# Mutating a minibinder against a putative plasmid maintenance protein

The target was a putative plasmid maintenance protein from Escherichia, possibly a single domain of it.

Target sequence: MSACASLPEQWKLLPQRQADWLTGKAALTPEMAIKLSVVIGSSPQMWLNLQNAWSLAEQKKTVDVSRLRRLVTQ

Starting binder sequence: SVDKARKSQQKFLSGITDVFLGEEPLSDDDLTKAIKSLIKKGKNLIKKLSKVAKEEGDDELKSSADNVKEIRSNLKKILKNR

The two are predicted to dock like this:
Amino acid sequence: MSACASLPEQWKLLPQRQADWLTGKAALTPEMAIKLSVVIGSSPQMWLNLQNAWSLAEQKKTVDVSRLRRLVTQ
Amino acid sequence: SVDKARKSQQKFLSGITDVFLGEEPLSDDDLTKAIKSLIKKGKNLIKKLSKVAKEEGDDELKSSADNVKEIRSNLKKILKNR
Repeated sequence: MSACASLPEQWKLLPQRQADWLTGKAALTPEMAIKLSVVIGSSPQMWLNLQNAWSLAEQKKTVDVSRLRRLVTQ
Repeated sequence: SVDKARKSQQKFLSGITDVFLGEEPLSDDDLTKAIKSLIKKGKNLIKKLSKVAKEEGDDELKSSADNVKEIRSNLKKILKNR
């Protein structure tokens, strides 16, 4: 449970509602991906792909697409 | 489930960044222990991702499993060089 949510600053209350998910590290950035590719190996893109897979899965839980219309045909 | 597999994947990534990009460098002995732990966690994660990918027909999870395999292979190489 994070105490950084004390009032009156509204920004202090943001993202602490889900401590198990939000107490972890910030999202893996392009800077971090480059560093890991040097230290461990693989490509920065591989590291970012793993982060993006998580981020997409989380967003799919809440993003409402029912009012969107597909415009592409393929 | 896909949710549990993805949470495990994120936890694995967080562990890697803590060990290799953390502000306080680990001692040589602590680094070796951390790499061994990550190799073990990676093995379990590969199994979980691969299983769910097959059950759901999910190519993205399959690709994630392959990426973790590559990371684990590289971690083993780092361990051999110590």

Every structure and binding effect described here was predicted by computer, not measured.

## 1. R6D+L13R+E60Q

R6D+L13R+E60Q was predicted to diminish binding, so the starting binder remained the template, the design on which further mutations were made. Binder L13 had rested against target W47 and L50; arginine instead reached W21 and W54, and the binder shifted. D6 paired with target K61 but sat near the like-charged E58, while Q60 met target A53 and L56. These new contacts probably failed to offset the loss of hydrophobic packing and of hydrogen bonds to target L50 and Q51.

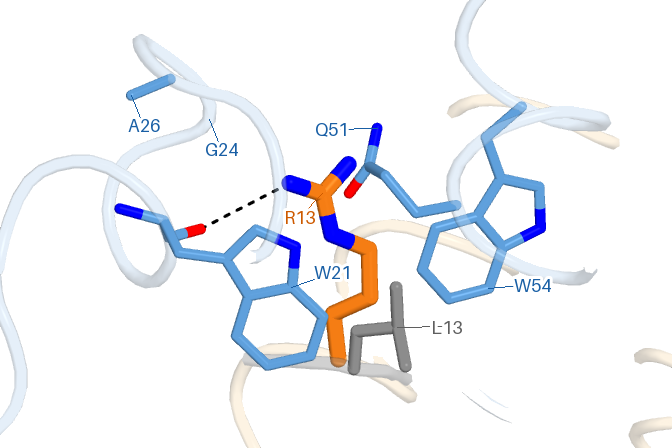
L13R near target W21 and W54, with the old binder overlaid on the new pose, the old side chain gray, the new one orange and target residues blue. Only one of the repeated predictions is pictured each time, with dashes for its possible hydrogen bonds; the text goes by what most predictions agree on, which may be fewer bonds.

## 2. R6L+N74Y

With R6L+N74Y the modelled interaction got stronger, and this design became the template. Binder L6 touched target A53, where arginine had also reached W54. Y74 extended asparagine's contact with target I40 across G41 and S42, hydrogen-bonding to the S42 backbone. The broader ring may have helped, but neither mutation was tested alone.

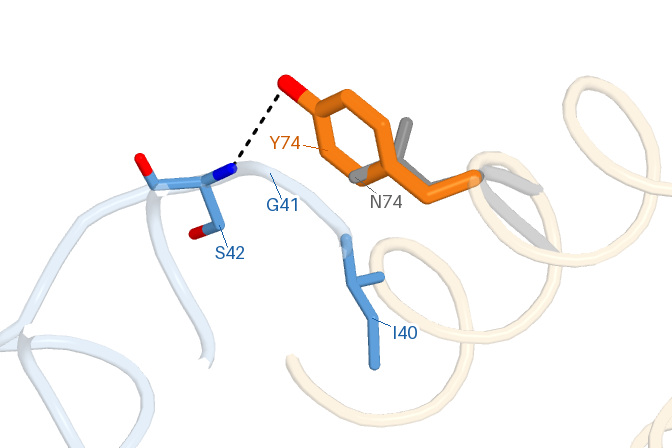
N74Y beside target I40, G41 and S42, with the old binder overlaid on the new pose.

## 3. L21V+E24R

L21V+E24R came out behind in the prediction and was dropped. Binder L21 had spanned target M32, K35 and L36, and the shorter valine no longer reached M32. In the binder's loop, R24 gave up glutamate's contact with target C4. Either loss could have mattered.

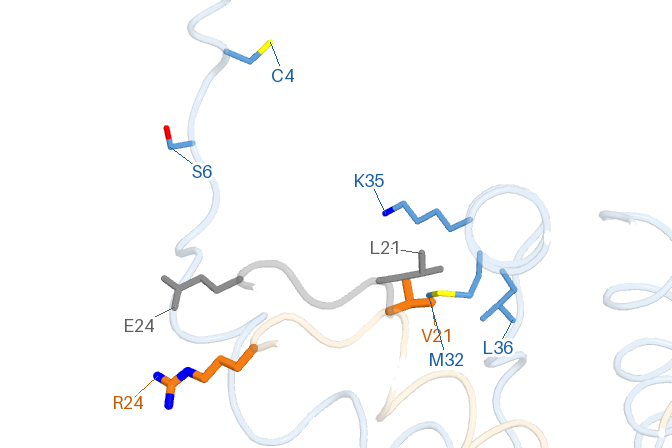
L21V+E24R with target C4, M32, K35 and L36.

## 4. L26M+K41Q

Predicted binding was weaker with L26M+K41Q, and the template stood. Neither binder position, one in the loop and one in helix 2, touched the target consistently before or after. The contacts did not explain this result.

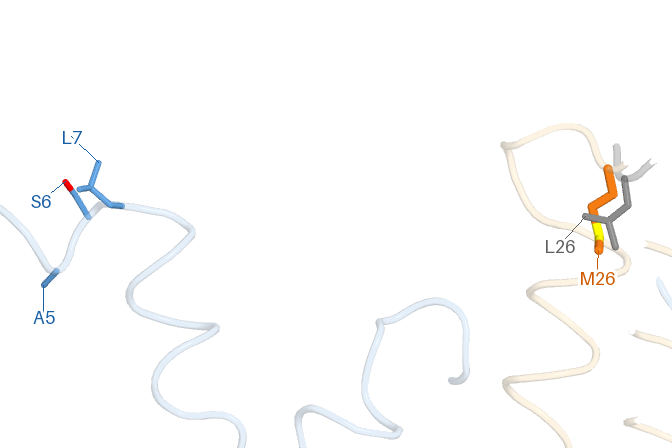
L26M with target A5, S6 and L7.

## 5. S14M

S14M was predicted to boost binding and joined the template. In binder helix 1, serine had touched only target W21, whereas methionine lay against R17, Q18 and W21. Its long, flexible, nonpolar side chain probably covered surface that serine left exposed, outweighing the lost contact between binder T17 and target M32. As the only mutation, it could be credited with the gain.

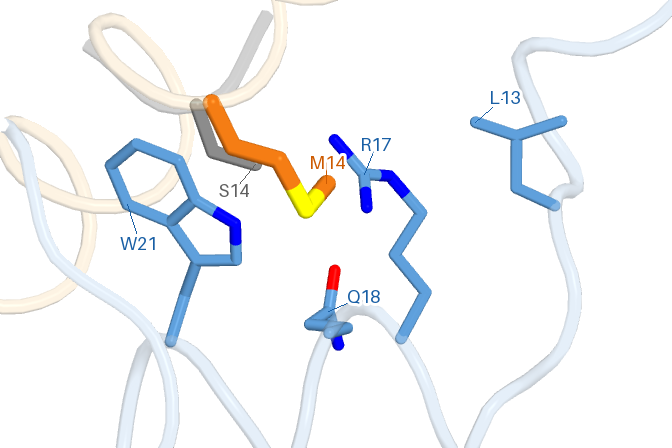
S14M beside target R17, Q18 and W21.

## 6. V19I+L21P+L75F

V19I+L21P+L75F was predicted to be severely damaging and was discarded. Binder P21 lost leucine's contacts with target M32, K35 and L36, and the binder moved. Proline lacks a backbone amide hydrogen and may also have distorted the end of helix 1. It was the likeliest cause, since binder position 19 still had no lasting target contact and F75 still met target I40.

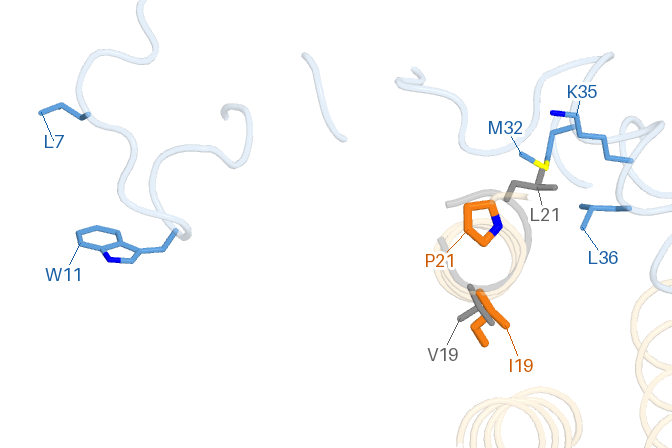
L21P and V19I with target W11, M32, K35 and L36.

## 7. Q10F+D18W

The modelled interaction got weaker with Q10F+D18W, so neither mutation was kept. Binder Q10 had hydrogen-bonded to target Q51 and the W21 backbone; phenylalanine, unable to form such bonds, lay against G24 and W54. W18 traded aspartate's salt bridge with target R17 for a glancing contact with W21, and the binder shifted. Aromatic bulk seemed a poor substitute for matched polar groups.

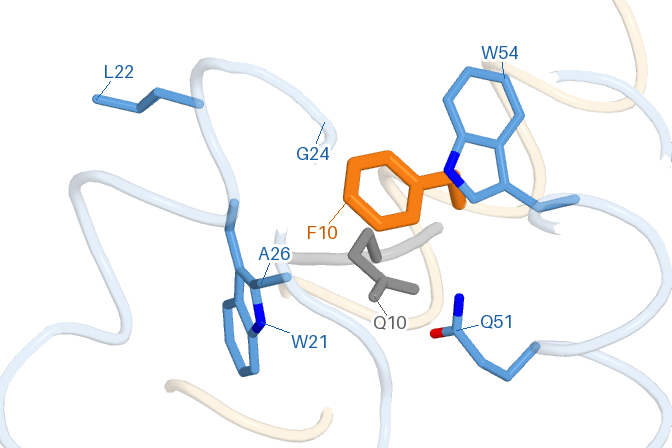
Q10F among target W21, G24, Q51 and W54.

## 8. L6A+L26I+I71L

L6A+L26I+I71L came out far behind in the prediction, leaving the template unchanged. Binder L6, which by now touched target A53 and W54, retained only W54 as alanine, and nearby binder D3 lost its salt bridge to target K61. In helix 3, L71 kept target W47 but lost M46, a reminder that isomers differ in shape. I26 had no stable target partner. Thinner packing from both helices plausibly explained the drop.

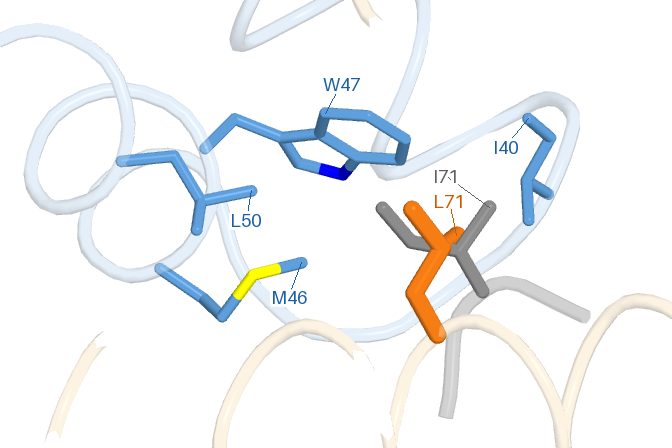
I71L with target I40, M46, W47 and L50.

## 9. L13V

L13V was predicted to diminish binding and was not carried forward. Binder L13 had nestled against target L28, W47 and L50; valine gained W21 but lost W47. Arginine in design 1 had lost W47 too, suggesting that this position needed a nonpolar side chain long enough to reach that ring.

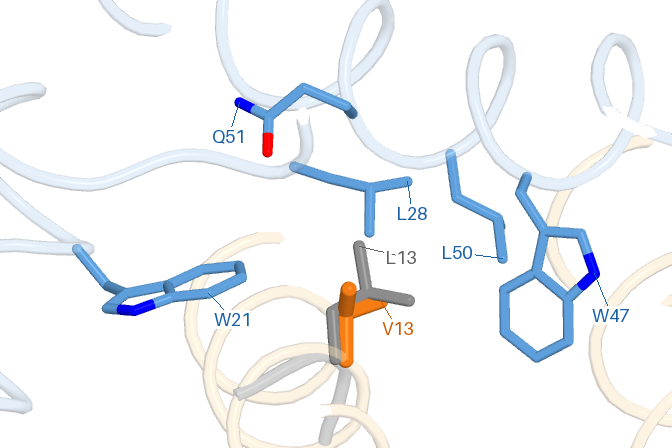
L13V among target W21, L28, W47 and L50.

## 10. K41D+N67D+Y74N

K41D+N67D+Y74N left predicted binding about the same, and the template was retained. Binder position 41 remained uninvolved, and D67 met target M46 and L50 as asparagine had. Restoring N74 kept target I40 but gave up G41 and S42. Unless the other mutations compensated, tyrosine's extra contacts mattered little, which hinted that R6L had contributed in design 2.

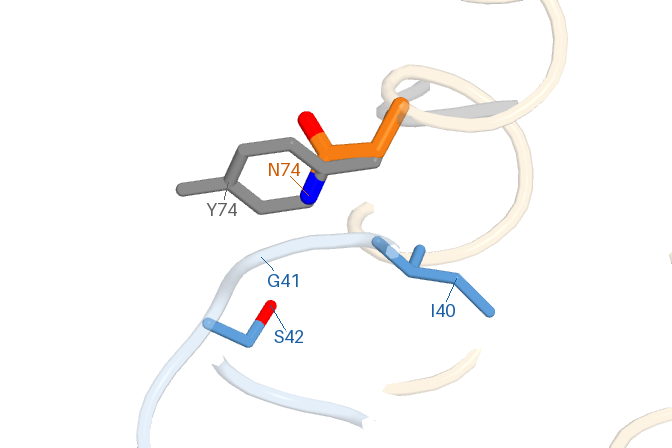
Y74N beside target I40, G41 and S42.

## 11. P25F+S27W+L38W

P25F+S27W+L38W was predicted to be damaging and was set aside. None of these loop and helix 2 positions held a target contact before or after. Elsewhere some contacts formed, but binder I16 lost target L36 and binder L75 lost target I40. The large rings may have acted indirectly, by disturbing the binder's own packing.

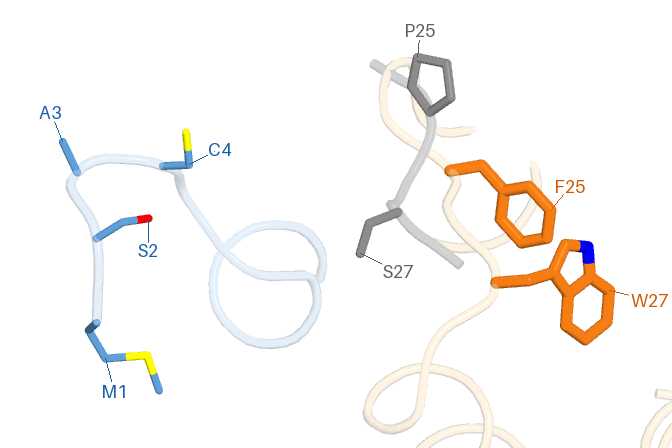
P25F and S27W with target M1, S2, A3 and C4.

## 12. F20Y+P25A

F20Y+P25A was predicted to be tolerated, with no clear gain, and was not adopted. Binder Y20 covered target V39 and I40 just as phenylalanine had, so the added hydroxyl apparently made little difference. Loop position 25 formed no persistent target contact with either side chain.

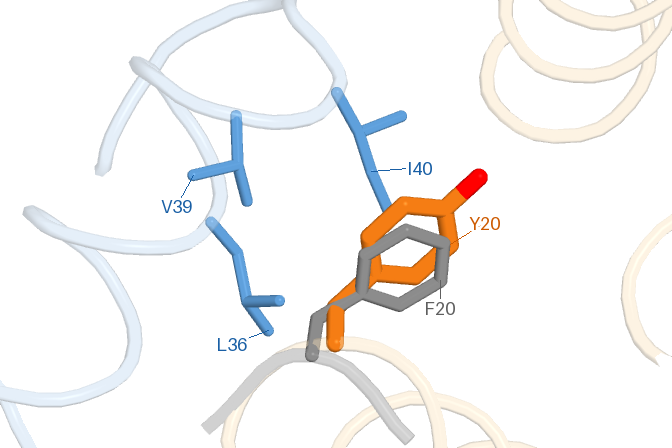
F20Y beside target L36, V39 and I40.

## 13. K7R+Q9R+G15L

K7R+Q9R+G15L came out roughly level in the prediction, so the template stayed. Binder R7 kept target L22 and added W54. R9 preserved glutamine's contact with target L50, including the hydrogen bond to its backbone, which either side chain can donate. L15 found no regular partner on the target. A largely preserved interface fitted the outcome.

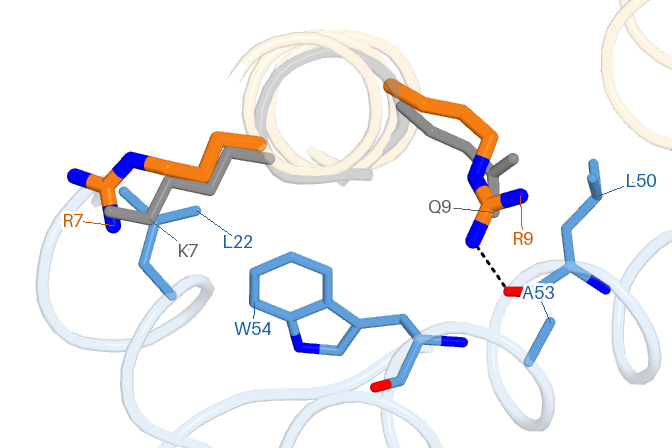
Q9R and K7R with target L22, L50, A53 and W54.

## 14. L31I+K33W+Y74R

The modelled interaction was essentially unchanged by L31I+K33W+Y74R, and none of these was kept. In binder helix 2, I31 stayed out of the interface while W33 newly reached target P8 and K12. R74 retained target I40 and G41 but lost S42. Gains and losses may have cancelled, or each may have been minor.

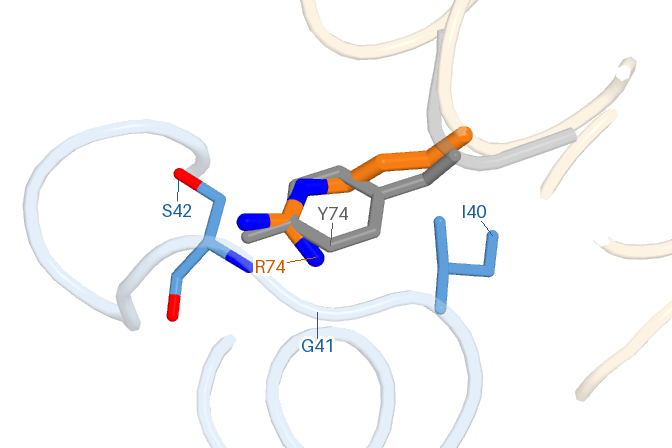
Y74R beside target I40, G41 and S42.

## 15. Q10H+D18R+P25D

Predicted binding was much weaker with Q10H+D18R+P25D, which was discarded. Binder H10 still touched target W21 and W54 but lacked glutamine's hydrogen bonds. R18 reversed the charge that had paired with target R17 and only grazed L22. D25 made no lasting contact, and the binder shifted. As in design 7, the lost polar interactions were the likely cause, though positions 10 and 18 were never changed separately.

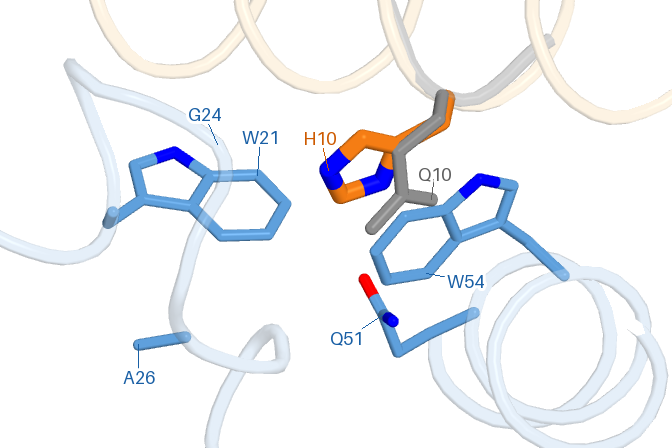
Q10H near target W21, Q51 and W54, with the old binder overlaid on the new pose.

## 16. K7D+K11L+T17V

K7D+K11L+T17V was predicted to be advantageous and was carried forward. Binder D7 kept target L22 and gained a hydrogen bond to W54, despite lying near the negatively charged target E58. L11 added target L22 to lysine's contact with Q18, and V17 added target M32 to threonine's contact with W21. Both the hydrogen bond and the wider nonpolar contact along helix 1 could have contributed.

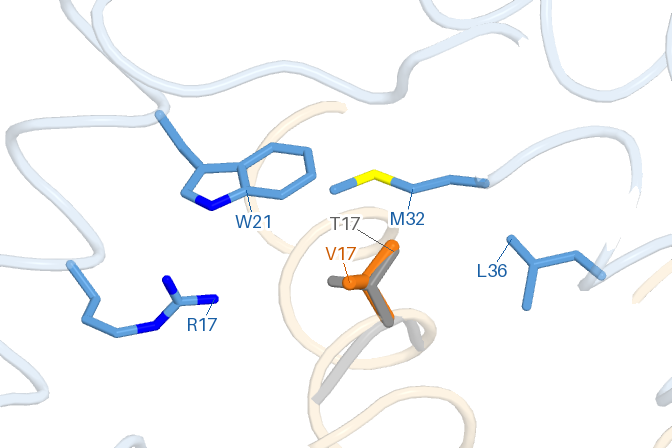
T17V among target R17, W21, M32 and L36.

## The final design and what the predictions favored

The best design combined R6L+K7D+K11L+S14M+T17V+N74Y. Its predicted binding was far stronger than the starting binder's, and its interface was modelled with confidence.

Final binder sequence: SVDKALDSQQLFLMGIVDVFLGEEPLSDDDLTKAIKSLIKKGKNLIKKLSKVAKEEGDDELKSSADNVKEIRSYLKKILKNR

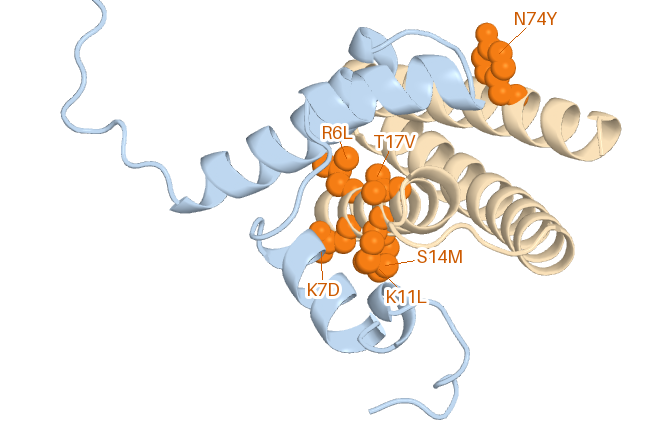
The whole final complex, with the target pale blue, the binder pale orange and side chains that differ from the start as orange spheres.

Binder helices 1 and 3 carried the interface, and the predictions favored nonpolar side chains with enough reach. The clearest evidence was for methionine at 14, against target R17, Q18 and W21, and leucine at 13, against target W47. Combined mutations also supported binder L6, L11, V17, L21 and I71. Either phenylalanine or tyrosine suited position 20, while position 74 appeared permissive.

Among polar residues, the predictions favored keeping binder Q10 for its hydrogen bonds to target W21 and Q51, and D18 opposite target R17, with D7 a plausible partner for target W54. They argued against shortening the nonpolar contact residues, placing arginine at 13 or proline at 21, replacing Q10 and D18 together, and loading positions 25, 27 and 38 with large rings.